Interviewer: What surface of the target does the binder cover?

Designer: The target is a GRAM domain-containing protein from a Verrucomicrobiota bacterium. The binder, a nanobody, covers one face of a helix, the loop after it and a neighbouring strand. Every structure and outcome here comes from computational prediction, with no binding measurements behind it.

Interviewer: The target sequence is: MALSAGTLFVTSKRLLFNGESRNTSITLTKIVDGHVYSDCIRIEKSSGKPDLFSMNAAQARFVLSLVSVLKEQ

The starting nanobody is: QVQLQESGGGLVMTGGSLRLSCAVSGRTSSLAVTAWFRQAPGKEREFVSGMTLSRGTTYSADSVKDRFTISRDKTKNTVYLQMNSLKPEDTAVYYCAASEFYDRSRRYKPSAYDYWGQGTQVTVSS

With each chain numbered sequentially, where do the binder's loops sit?

Designer: CDR1 lies by target R61 on the helix, and CDR2 meets target E72 in the loop. CDR3 spans the helix and the strand around target V32 and D33.

Interviewer: Does the binder swap Y102→K undermine what the starting design already does well?

Designer: Yes, it undermines predicted binding severely. In CDR3, Y102 rests against target E72, and its backbone hydrogen-bonds to target S68. Lysine might seem a natural partner for glutamate, but the mutant has no reliable bound pose, suggesting that a flexible, charged chain cannot replace the ring.

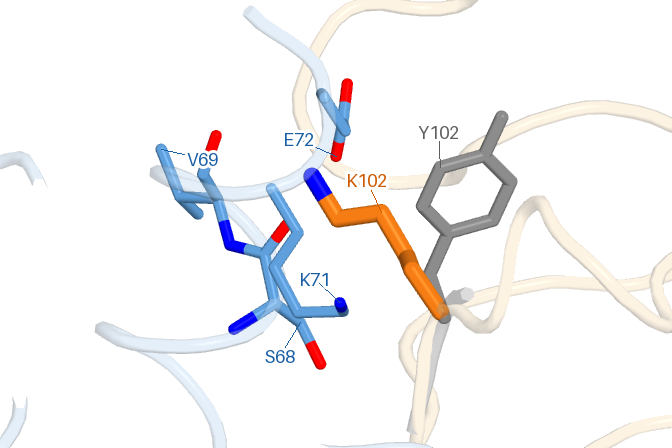
Y102→K is overlaid on the earlier pose, with the old side chain gray, the new one orange, and target S68, V69, K71 and E72 blue. Throughout, dashed lines are the polar contacts of just the one model drawn; the text counts only contacts that most of the models share.

Interviewer: Does the E100→I mutant bind the target less or more avidly than the starting design?

Designer: More avidly, by prediction, so it becomes the best design so far. In CDR3, E100 only grazes target L64 and S68, whereas isoleucine settles against L64. A nonpolar side chain probably suits that leucine better than a charged one. The gain comes even though binder R106 loses its hydrogen bond to the backbone of target V32.

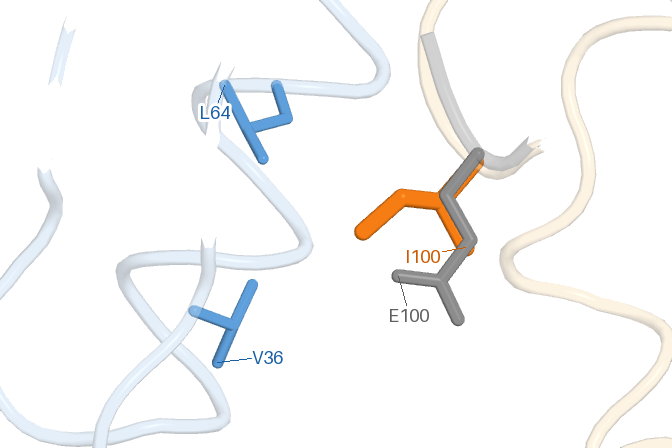
E100→I is shown with target V36 and L64.

Interviewer: With I100 in place, does binding get worse or better with T52→R?

Designer: Far worse, the prediction says. T52, in CDR2, sits against target E72 and hydrogen-bonds to it. With arginine, the binder cannot be placed with confidence. Despite the complementary charge, the long side chain may not fit where threonine does.

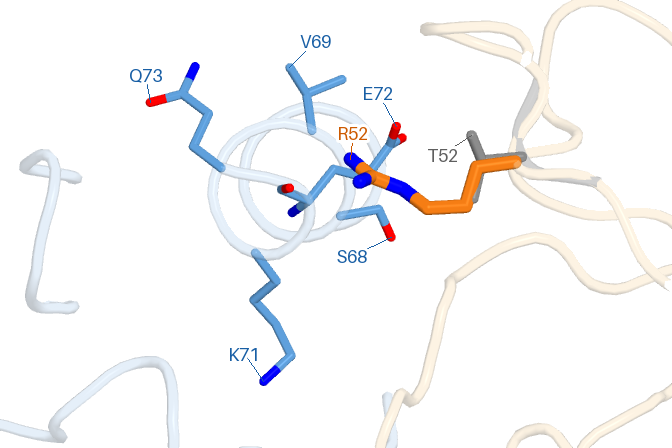
T52→R is overlaid on the earlier pose beside target S68, V69, K71, E72 and Q73.

Interviewer: Does Y102→F undermine the best design so far?

Designer: Yes, predicted binding weakens. Phenylalanine keeps the backbone hydrogen bond to target S68 and the contact with E72, and binder R106 even regains its bond to the backbone of target V32. The contacts therefore don't explain the loss. Tyrosine's hydroxyl seems to matter, perhaps because it suits these polar surroundings, and Y102 stays.

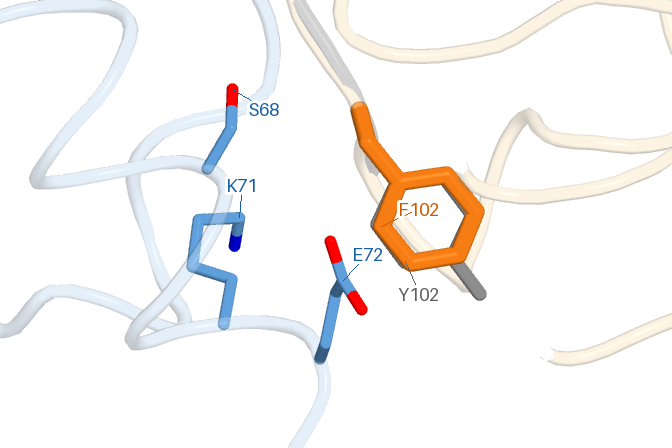
Y102→F is shown with target S68, K71 and E72.

Interviewer: Would the T57→L mutant bind less or more avidly?

Designer: More avidly, as modelled, and the swap is carried forward. This CDR2 position only brushes target E72 with either side chain. Elsewhere, binder Y102 gains contact with target K71, so the benefit may be indirect, through a shift in how the loops sit.

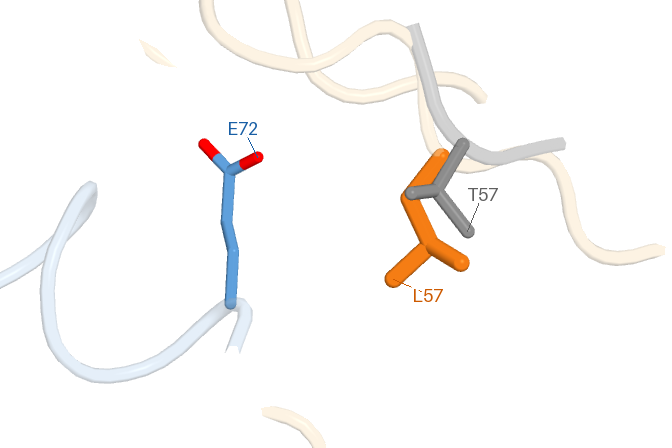
T57→L is shown with target E72.

Interviewer: Can you tell me whether binding gets worse or better with S30→D?

Designer: Most likely neither, going by the prediction. S30, in CDR1, lies against target R61. Aspartate keeps that contact and adds a salt bridge, but the cost of taking water away from both charges may cancel the attraction. Serine stays.

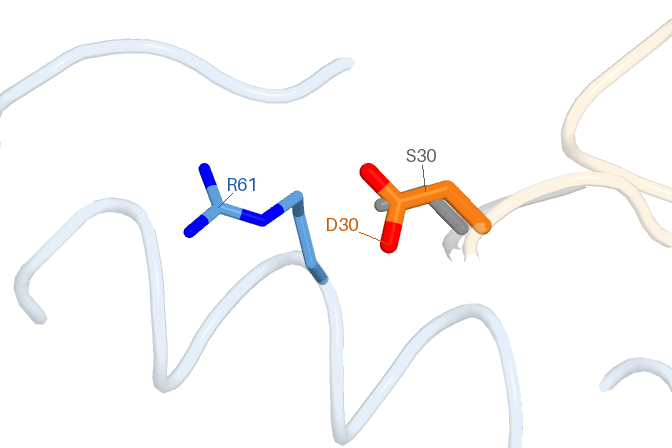
S30→D is shown with target R61.

Interviewer: Does R55→K/R104→K undermine what the best design so far does well?

Designer: No, it is predicted to build on it, and both swaps are kept. In CDR2, R55 leans on target E72 and hydrogen-bonds to it through the binder's backbone. Lysine preserves this and adds a hydrogen bond to E72's own backbone. Binder position 104, in CDR3, makes no lasting contact before or after. The new bond is a plausible cause, but the swaps arrive together, so neither can take the credit.

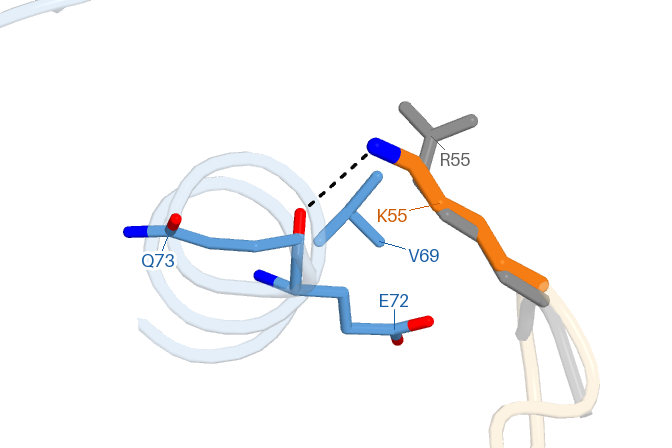
R55→K is shown with target V69, E72 and Q73.

Interviewer: Does R27→M/Y102→P bind less or more avidly than that design?

Designer: Far less avidly, by prediction. Binder R27, in CDR1, touches target R61 despite their like charges, while binder Y102 lies against target K71 and E72 and bonds to S68. The mutant finds no dependable pose. Proline removes both the aromatic ring and the backbone NH, and it constrains the loop, which makes it a reasonable suspect. Methionine's share cannot be separated out.

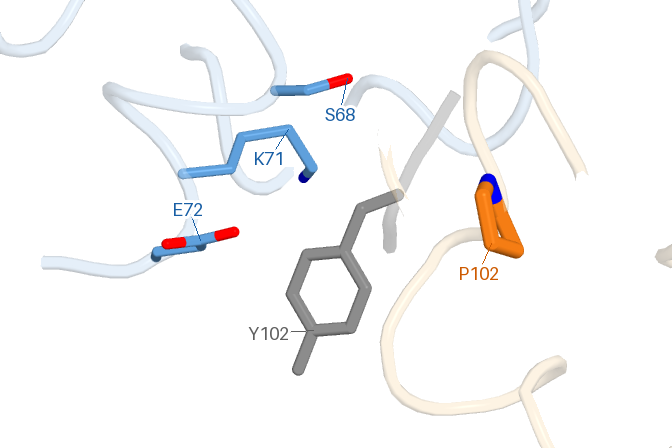
Y102→P is shown with target S68, K71 and E72.

Interviewer: Now that the binder carries K55 and K104, is binding worse or better with S30→D?

Designer: Most likely neither, as the computed result is again about level. Aspartate adds the salt bridge to target R61 where serine simply touches it, and again that brings no clear benefit. S30 remains.

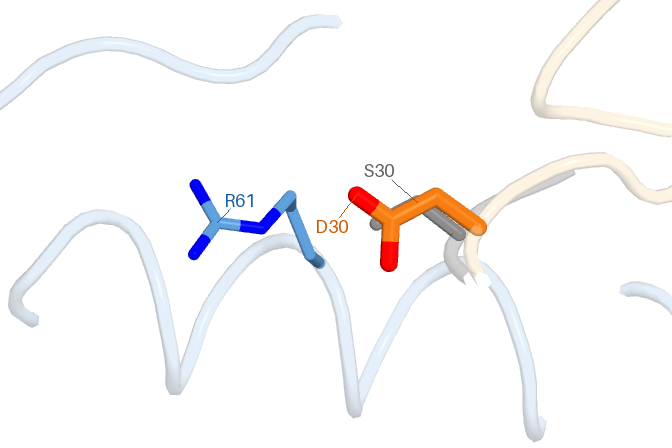
S30→D is shown beside target R61.

Interviewer: Does S29→L undermine the best design so far?

Designer: No, it keeps pace in the prediction, though it isn't adopted. Neither serine nor leucine at this CDR1 position makes consistent contact with the target, so the added hydrophobic surface apparently has nothing there to cover.

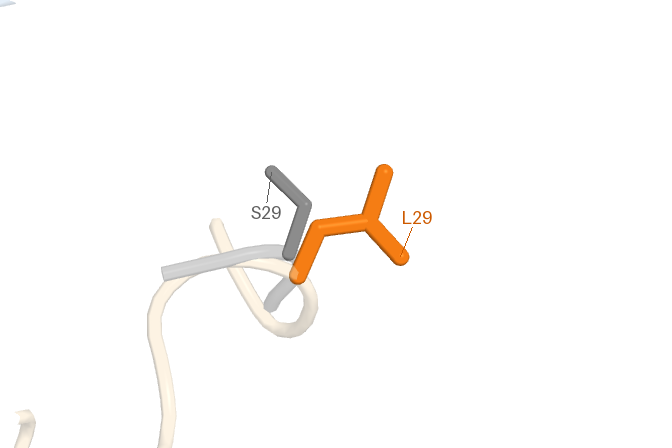
S29→L is shown with no target residue near enough to be drawn.

Interviewer: Would the D103→S mutant hold the target less or more avidly?

Designer: Far less avidly, as modelled. D103, in CDR3, fits against target V32 and K71 and forms a salt bridge with that lysine. Serine, shorter and uncharged, only skims target I31, V32 and K71. Losing the charge pair and the close fit together probably accounts for the drop.

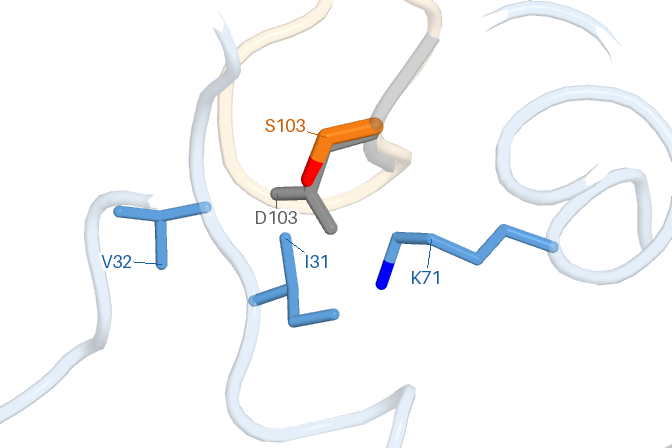
D103→S is shown with target I31, V32 and K71.

Interviewer: Does binding get worse or better with S105→M?

Designer: Worse, most likely, according to the prediction. S105, also in CDR3, has only a glancing contact with target V32, and methionine makes no steady contact at all. So small a change explains little, although a small polar residue may suit the loop's shape better.

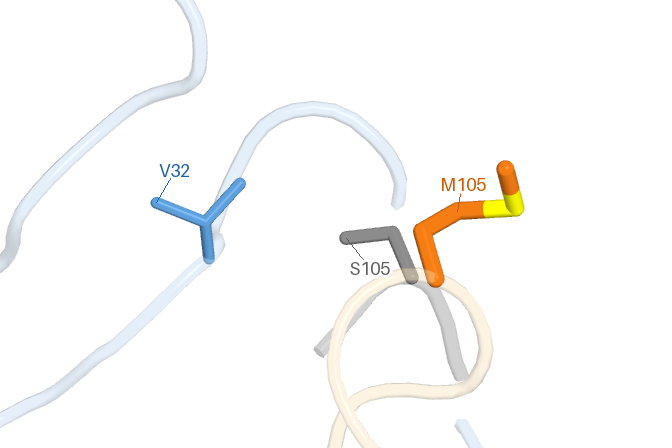
S105→M is shown with target V32.

Interviewer: Does the combination S29→L/S30→D undermine the best design so far?

Designer: No, its predicted binding keeps pace. Binder position 29 still has no stable partner, and D30 again adds a salt bridge to its contact with target R61. The swaps are as neutral together as apart, and neither is carried forward.

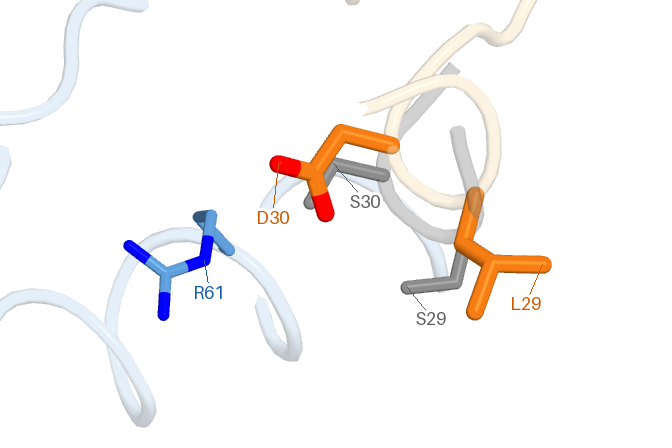
S29→L/S30→D is shown with target R61.

Interviewer: Can you tell me whether R27→I/R106→K binds less or more avidly?

Designer: It is expected to bind far less avidly. Isoleucine at binder position 27 removes the like charge beside target R61, but gives up the contact too. In CDR3, lysine at 106 still touches target V32 but lacks arginine's salt bridge to target D33, perhaps because its reach is shorter. Either loss, or both, could be responsible.

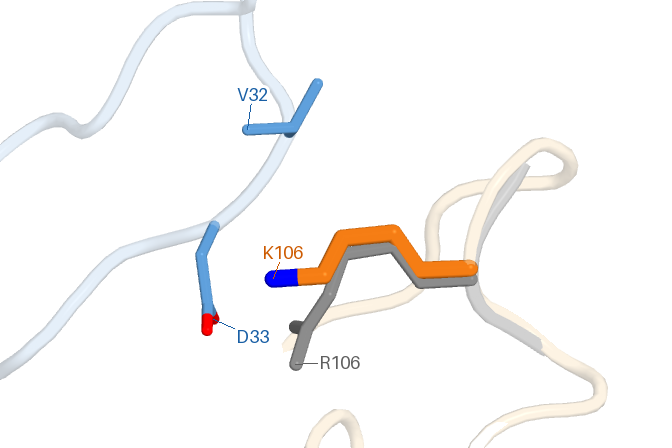
R106→K is shown with target V32 and D33.

Interviewer: Is binding worse or better with K55→S/I100→V?

Designer: Worse, the prediction suggests. Serine at binder position 55 keeps the backbone hydrogen bond to target E72, but its side chain bonds to the glutamate's side chain instead of its backbone, and lysine's snug contact is gone. Valine at 100 barely reaches target L64 and S68, where isoleucine sits firmly on L64. Both replacements may be too short, though their effects can't be separated.

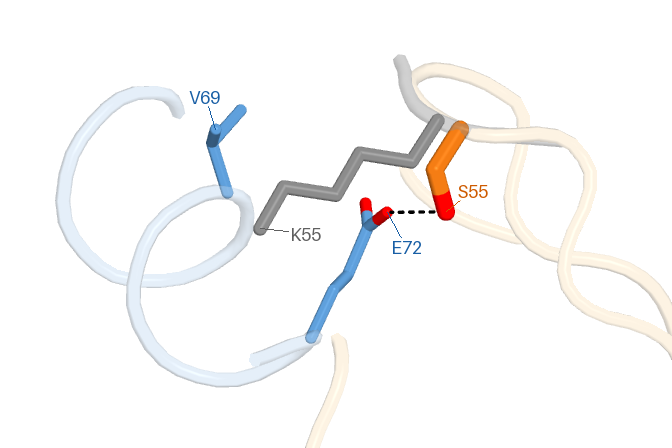
K55→S is shown with target V69 and E72.

Interviewer: Does S30→Y/F101→W undermine what the best design so far does well?

Designer: Yes, it is predicted to undermine it badly. Binder S30 touches target R61, while F101, in CDR3, nestles between strand and helix among target I31, V32, D33, L64, V67 and K71. With both enlarged, no convincing pose emerges. Tryptophan may overfill that space, but the tyrosine could also interfere.

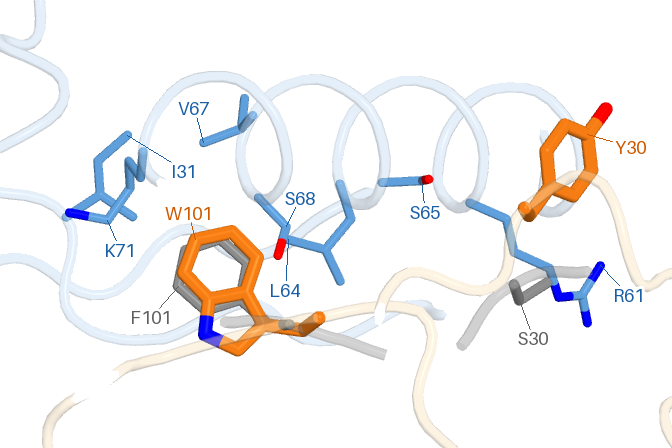
S30→Y/F101→W is shown with target I31, R61, L64, S65, V67, S68 and K71.

Interviewer: Which design comes out best overall?

Designer: The one carrying E100→I/T57→L/R55→K/R104→K. Its predicted binding is far better than the starting design's, although confidence in the modelled interface is only moderate.

Its sequence is: QVQLQESGGGLVMTGGSLRLSCAVSGRTSSLAVTAWFRQAPGKEREFVSGMTLSKGLTYSADSVKDRFTISRDKTKNTVYLQMNSLKPEDTAVYYCAASIFYDKSRRYKPSAYDYWGQGTQVTVSS

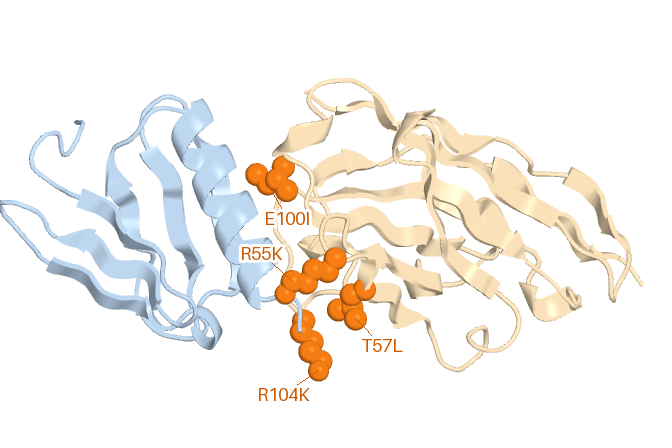
The whole final complex is shown with the target pale blue, the binder pale orange and the side chains that differ from the start as orange spheres.

Interviewer: What does this target want from a binder?

Designer: The predictions favor a hydrophobic centre in CDR3, with F101 between the target's strand and helix and I100 against target L64. Beside them, tyrosine at binder position 102 does better than phenylalanine and far better than lysine. Complementary charges border that centre: binder D103 pairs with target K71, and binder R106 with target D33, though only D103 is tested alone.

Around target E72, the favored CDR2 has a small hydrogen-bonding threonine at 52 and a lysine at 55, the latter supported only by paired swaps. Leucine at 57 helps despite little direct contact. In CDR1, a salt bridge to target R61 or a leucine at binder position 29 adds nothing evident.

The predictions argue against arginine at binder position 52, serine at 103 and methionine at 105. More tentatively, since these swaps come in pairs, they discourage enlarging F101, putting proline at 102, replacing R27, or shortening the side chains at 55, 100 and 106.